# Substitutions in a nanobody against a FAS1-like dehydratase domain

The target is a FAS1-like dehydratase domain-containing protein from Bacillaceae. The site addressed here spans helices, neighbouring strands and adjoining loops, and mixes aromatic and aliphatic side chains with polar ones. The binder is a nanobody (VHH) of 115 residues, numbered sequentially along its chain and not by an antibody scheme. All structures and binding effects are computational predictions, with no experimental measurement behind them.

Target sequence: MIDKKWIGAKTDWIPITVTSKQIEQFCQTIDEKNPLYLDKHAAKKAGYEDILLPPTYPILFWQRLKIPWLIGDFTMIQSEQSFSYKQTLIANKRYHCQIDLKKLRTRGKQQFIVHRLSIVDKDKLAATSDTTMVLRYTEE

Starting nanobody: QVQLQESGGGLVQPGGSLRLSCAASGSSLRLFNFGWYRQPPGKQREWVATIEVFNDTEYADSVKGRFAISRDNAKNTVYLQMNDLKPEDTAVYYCNAYFMGVHSWGQGTQVTVSS

Predicted starting complex, target first:
Amino acid sequence: MIDKKWIGAKTDWIPITVTSKQIEQFCQTIDEKNPLYLDKHAAKKAGYEDILLPPTYPILFWQRLKIPWLIGDFTMIQSEQSFSYKQTLIANKRYHCQIDLKKLRTRGKQQFIVHRLSIVDKDKLAATSDTTMVLRYTEE
Amino acid sequence: QVQLQESGGGLVQPGGSLRLSCAASGSSLRLFNFGWYRQPPGKQREWVATIEVFNDTEYADSVKGRFAISRDNAKNTVYLQMNDLKPEDTAVYYCNAYFMGVHSWGQGTQVTVSS
């Protein structure tokens, strides 16, 4: 089980730059066809510097982060996510991201956990995503 | 919740080939990273190969050029093609799924390389 001492812990900040090719691959994966994610001319006509990241793309940033407290023999039995944007994320721009452990509650063999992914443009907050997880542990 | 079931293990002679399969069930599997790990007799579990969400692959040095990981998103199945097998490849092979910081594991399949 995750120890309550980890509440408030944070990963290192890591640099993130998402290429147009990565966005295209993500769109193919989720069957997204909006030209704001796929056509630079369409995005510029709409007032953006480059194509946009789809609003759910930041879930892939989890794969890039080392999360030392998410260890053990458990199953994720439920997850929910919310996203909050202060600026639109665009291709080929350098961001940084970090995950912090906001809440942890243990009840029997289950833990209710809230993580926050923070995305910054230099030192300016660009977006956050809160992920609520329910983890179930085996008897062992 | 993700469930994983390995198959394709067995007894094979040195220099032979096997193909392992991992059937995955769950939601949003197209966004998962998958991998293979193995546990040799009397040793700790070790990483073998990873296939990322956009099909980039990585391999442990001990299997590079002999093993190939692949995935079929339509069938929700991950494969490990193992060629030129050696006695040191003898292990229980585990499928792994990774999404949002959470690892899921199968029960494993035995591979034995012996003359």

In the starting model, CDR1 and CDR2 lie against the target's helices, CDR3 reaches from the helices to the strands, and the nanobody's Gln1 rests on target Thr75. Each design is made from, and compared with, the reference: the best design so far, initially the starting nanobody.

## F99D

F99D gives a much lower predicted affinity. Phe99 in CDR3 packs against target Ile59, whereas the aspartate design cannot be placed on the target with confidence. A short, charged side chain is probably a poor replacement for a ring lying against hydrocarbon, and the reference is unchanged.

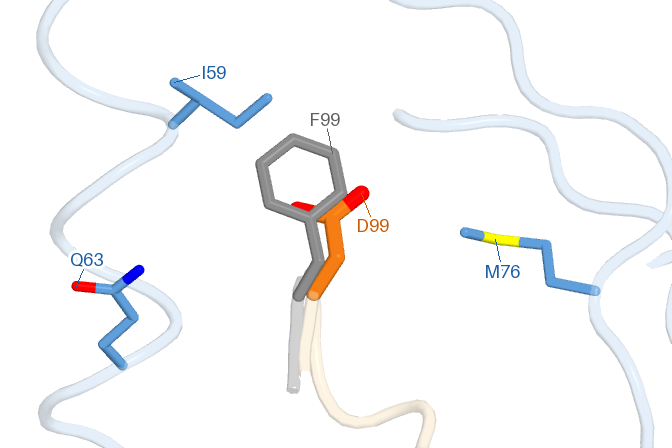
F99D beside target Ile59, Gln63 and Met76, with the old side chain in gray, the new one in orange and target residues in blue. Dashes in these pictures mark polar contacts in a single prediction; some don't hold up in repeat predictions, and the text doesn't count them.

## M100L

With M100L, predicted affinity is higher. Met100 in CDR3 reaches target Trp62, Gln81, Thr131 and Met133. Leucine keeps Trp62 but exchanges the others for Ile59 and Met76, so its partners are now all hydrophobic. The branched, less flexible side chain may fit this nonpolar patch better, and this design becomes the reference.

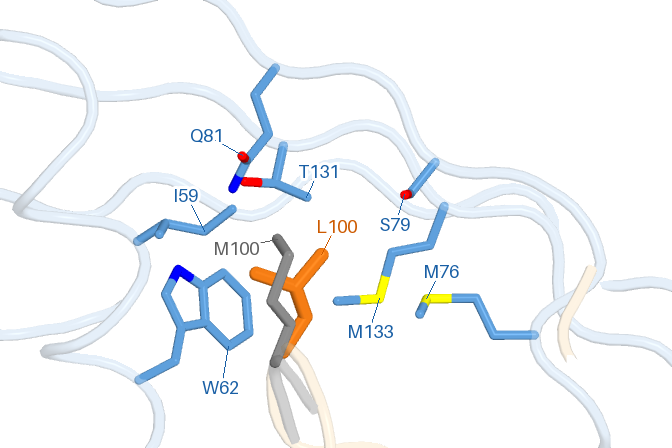
M100L among target Ile59, Trp62, Met76, Ser79, Gln81, Thr131 and Met133.

## R30M+N33K

Predicted affinity is far lower for R30M+N33K, a pair of CDR1 substitutions. In the reference, Arg30 lies against target Thr29 and Asn33 forms a hydrogen bond to target Gln63; the new design has no reliable binding mode. Methionine removes a charge, while lysine replaces a short amide with a long cation. Either could be responsible, and neither is kept.

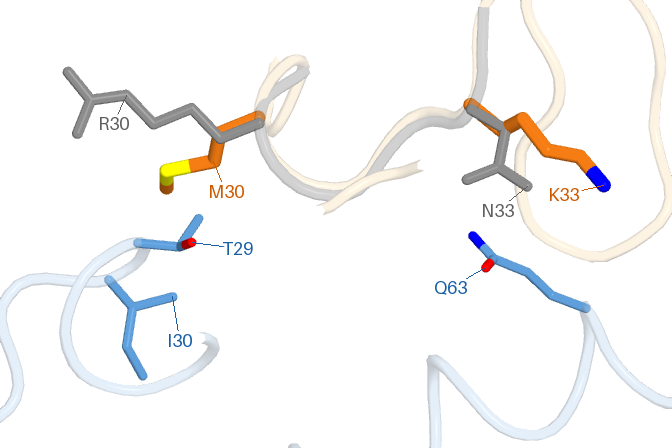
R30M+N33K with target Thr29, Ile30 and Gln63.

## R30K

R30K leaves predicted affinity essentially unchanged. Lysine packs on target Thr29 just as arginine does, suggesting that either long, basic side chain serves in this setting. The reference retains Arg30.

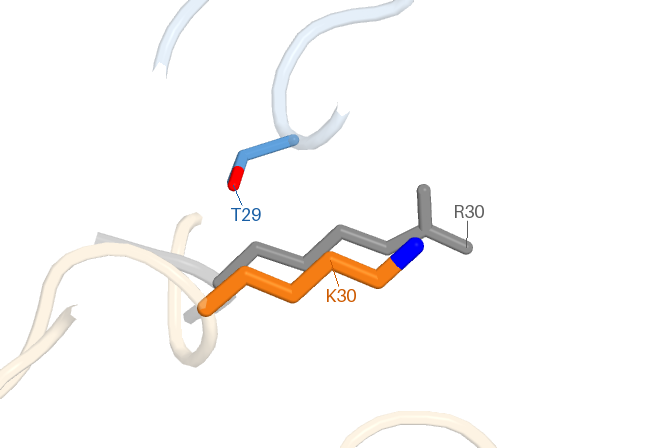
R30K next to target Thr29.

## L31V+G101V

L31V+G101V has a much lower predicted affinity. Leu31 in CDR1 packs on target Phe26 and makes a backbone hydrogen bond to target Gln63, while Gly101 in CDR3 only grazes target Trp62, Ile67 and Leu70. With both valines, no convincing complex emerges. Valine might fall short at position 31, or its branching next to the backbone might strain the loop at 101. The effects cannot be separated, and both substitutions are dropped.

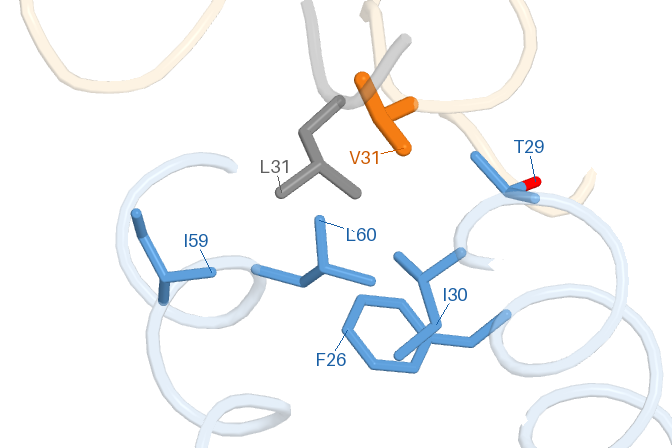
The L31V substitution near target Phe26, Thr29, Ile30, Ile59 and Leu60.

## N33A+F54N

For N33A+F54N, predicted affinity is again far lower, and the nanobody's placement becomes uncertain. Alanine cannot reproduce the side-chain chemistry of Asn33, which bonds to target Gln63. In CDR2, asparagine replaces a ring that packs on target Gln25, Phe26 and Leu60. Both losses are plausible causes, and the reference stands.

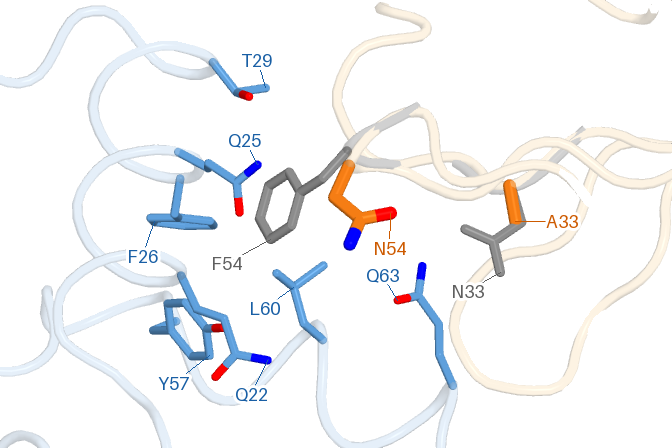
N33A+F54N laid onto the earlier design's pose, with target Gln22, Gln25, Phe26, Thr29, Tyr57, Leu60 and Gln63.

## F54S

F54S alone yields a much lower predicted affinity. The packing of Phe54 against target Gln25, Phe26 and Leu60 gives way to a model with no dependable pose. Serine is small and polar, so the result suggests that this helical surface needs a substantial nonpolar partner. The substitution is not retained.

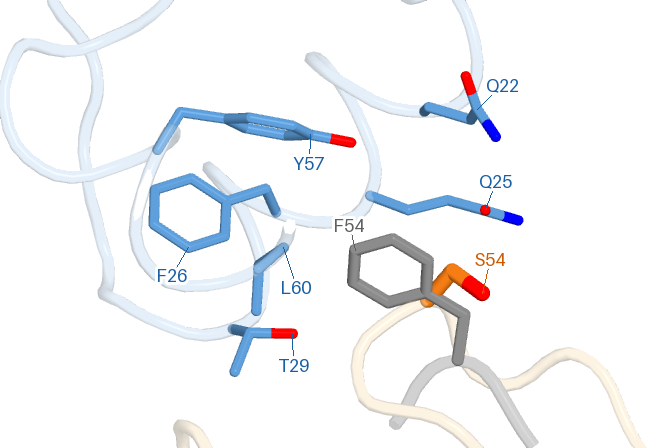
F54S facing target Gln22, Gln25, Phe26, Thr29, Tyr57 and Leu60.

## F54L+G101N

Predicted affinity is higher with F54L+G101N. Leu54 preserves the ring's contacts with target Gln25, Phe26 and Leu60 and adds Gln22. Where glycine barely reached the target, Asn101 packs on Trp62 and Ile67 and forms a hydrogen bond to the Trp62 backbone.

The surrounding interface also adjusts. Nanobody Val53 gains packing and a backbone hydrogen bond with target Thr29, and Leu100 trades target Ile59 for Met133. Nanobody Leu31 and Tyr98 lose their respective hydrogen bond and packing with target Gln63. A closer fit of CDR2 and the new CDR3 hydrogen bond could each contribute, and both substitutions enter the reference.

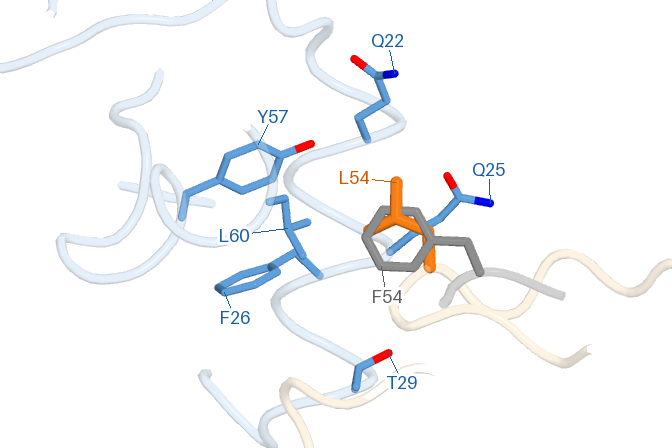
The F54L substitution with target Gln22, Gln25, Phe26, Thr29, Tyr57 and Leu60.

## V102N

V102N lowers predicted affinity. This CDR3 position packs on target Phe74 and Met76 with either side chain, so the contacts alone do not explain the difference. The likely cost is that of shielding a polar amide from water against nonpolar residues, without a compensating hydrogen bond. Val102 stays.

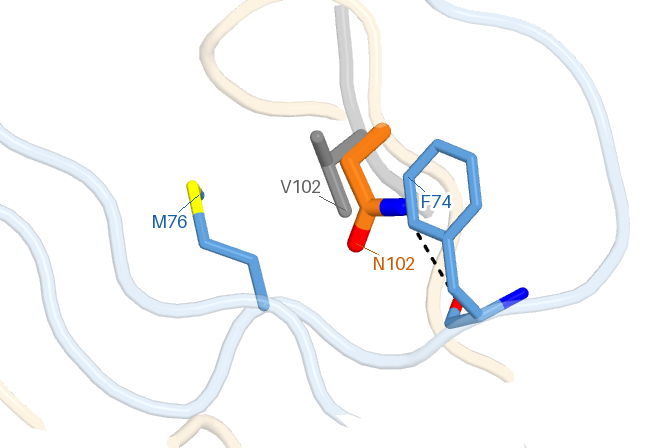
V102N against target Phe74 and Met76.

## N101D

With N101D, predicted affinity is far lower. Asn101 bonds to the backbone of target Trp62 and packs on Trp62 and Ile67, but the aspartate design finds no well-defined position. Although similar in shape, aspartate lacks the amide's hydrogen-bond donor and brings a negative charge toward backbone carbonyls and nonpolar side chains. That mismatch probably explains the loss, and asparagine is retained.

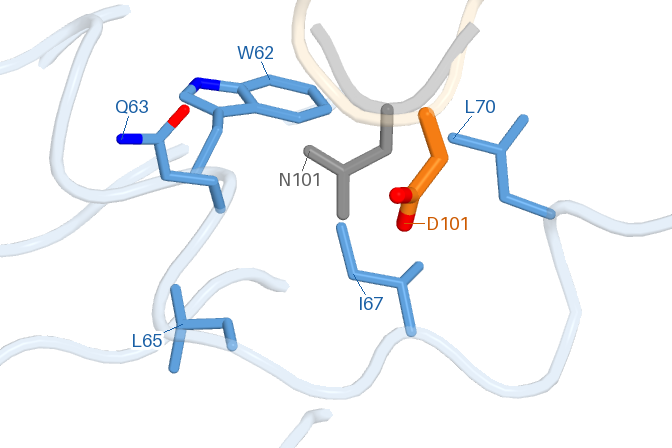
N101D laid onto the earlier design's pose, with target Trp62, Gln63, Leu65, Ile67 and Leu70.

## R30L+L54F

R30L+L54F shows a much lower predicted affinity. Arg30 in the current reference both packs on target Thr29 and bonds to its backbone, whereas leucine hardly touches it. The restored Phe54 keeps target Gln25, Phe26 and Leu60 but loses Gln22. Nanobody Val53 also loses its contacts with target Thr29 and Leu60, while Leu31 and Leu100 gain packing on target Ile59. A weakened hold around Thr29 is a reasonable explanation, though it cannot be assigned to one substitution. Neither is carried forward.

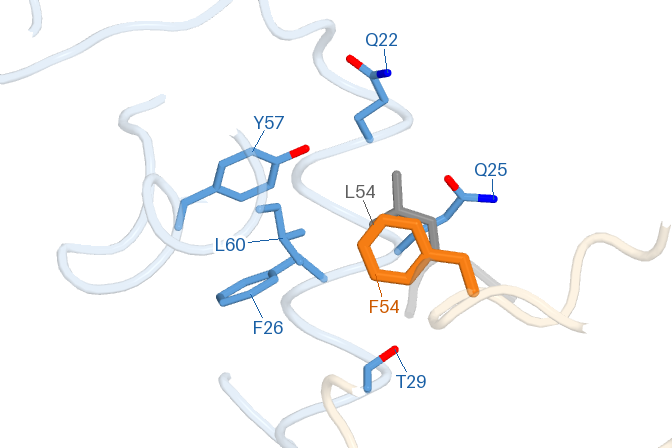
The L54F substitution among target Gln22, Gln25, Phe26, Thr29, Tyr57 and Leu60.

## R30N

Predicted affinity is lower for R30N. Asparagine only brushes target Thr29 and Ile30, giving up arginine's packing and its hydrogen bond to the Thr29 backbone. Since lysine was tolerated in an earlier reference, length, positive charge or both appear to matter more than polarity alone. The reference keeps arginine.

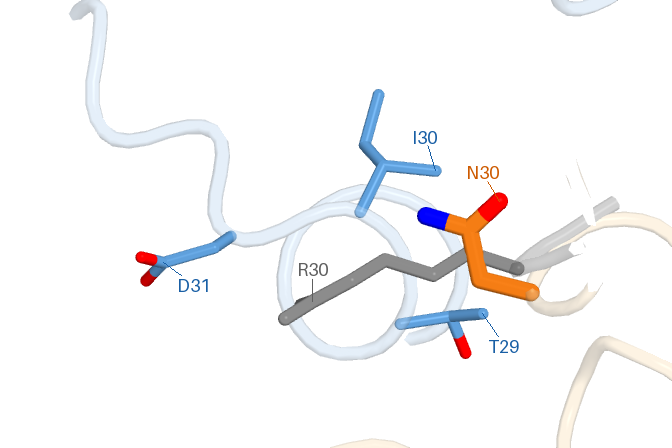
R30N near target Thr29, Ile30 and Asp31.

## E58D+N101G

E58D+N101G has about the same predicted affinity as the reference. Position 58 in CDR2 makes no persistent target contact with either acid. Gly101 loses the hydrogen bond to target Trp62 and only skims Trp62 and Leu70. Elsewhere, nanobody Tyr98 regains target Gln63, Val53 loses packing on target Thr29, and Leu100 loses target Met76 and Met133.

The contacts do not explain why these losses cost so little. Unless Asp58 compensates, the result suggests that Asn101 is dispensable and that Leu54 supplied much of the earlier gain. The reference remains as it was.

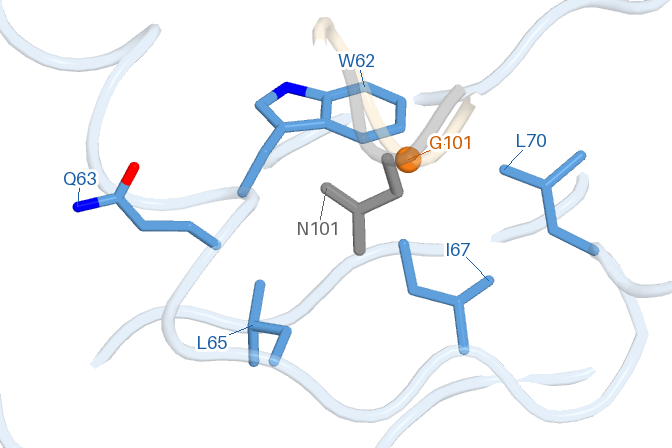
The N101G substitution with target Trp62, Gln63, Leu65, Ile67 and Leu70.

## F99Y

F99Y gives a higher predicted affinity. Phe99 packs on target Ile59 and Met76 in the reference; tyrosine keeps Met76, loses Ile59 and forms a hydrogen bond to target Gln81. Nanobody Leu100 no longer packs on Gln81, and Asn101 gains a hydrogen bond to the target Gln63 backbone. Tyrosine seems suited to this boundary between nonpolar and polar surface, since it adds a hydroxyl while preserving the ring. This design becomes the reference.

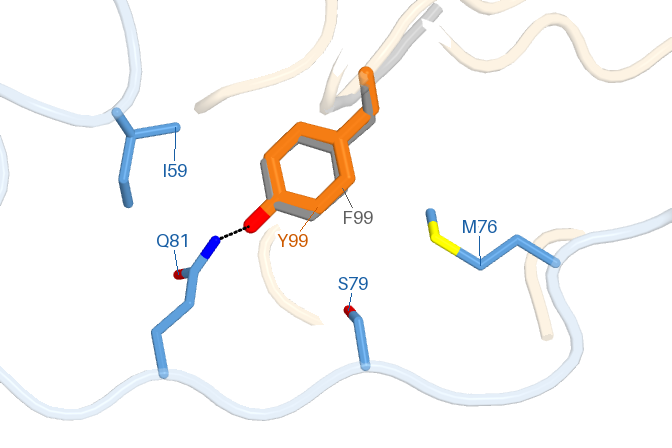
F99Y beside target Ile59, Met76, Ser79 and Gln81.

## N33E+N101D

Predicted affinity is far lower with N33E+N101D. In the reference, Asn33 bonds to target Gln63, and Asn101 packs on target Trp62 and bonds to the backbone of Trp62, Gln63 and Leu65. With both acids, the complex is no longer modelled with confidence. N101D alone was similarly damaging earlier, so little can be inferred about Glu33. Both substitutions are discarded.

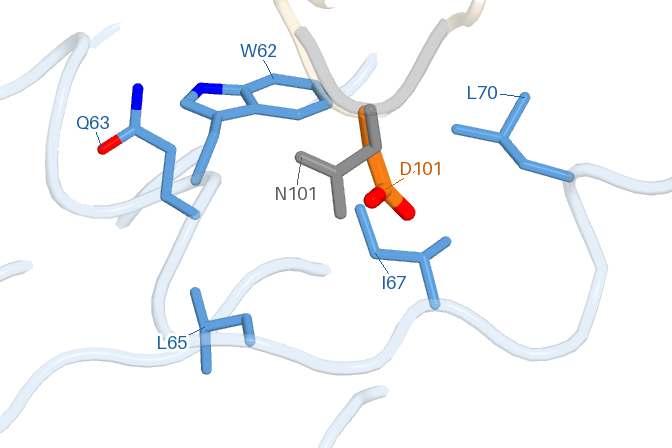
The N101D substitution with target Trp62, Gln63, Leu65, Ile67 and Leu70.

## F54L+F99Y+M100L+G101N

The best design overall carries F54L+F99Y+M100L+G101N. Its predicted affinity is much higher than that of the starting nanobody, and its interface is modelled with confidence.

Final nanobody: QVQLQESGGGLVQPGGSLRLSCAASGSSLRLFNFGWYRQPPGKQREWVATIEVLNDTEYADSVKGRFAISRDNAKNTVYLQMNDLKPEDTAVYYCNAYYLNVHSWGQGTQVTVSS

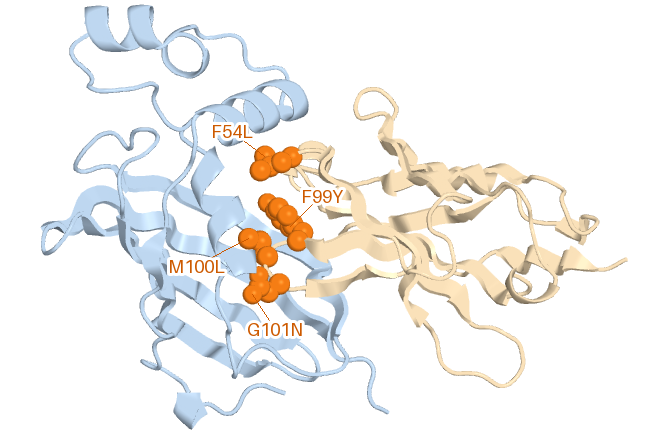
The whole final complex, with the target in pale blue, the nanobody in pale orange and side chains that differ from the start as orange spheres.

On the helical side of this target, the predictions favor a sizeable hydrophobic residue at nanobody position 54. Leucine appears best there, covering target Phe26 and Leu60 alongside Val53. Position 30 suits a long, basic side chain against target Thr29. Nanobody Leu31 on target Phe26 and Asn33 at target Gln63 are prudent to keep, although neither was changed alone.

In CDR3, the predictions favor tyrosine at 99, linking target Met76 and Gln81; leucine at 100, against target Trp62, Met76 and Met133; and nonpolar valine at 102, against target Phe74 and Met76. Position 101 accepts asparagine, which bonds to the target backbone, or glycine. Nanobody Gln1, which was never varied, adds contacts with target Thr75 and Ile77. The models argue against aspartate at 99 or 101, small polar residues at 54, and asparagine at 30 or 102.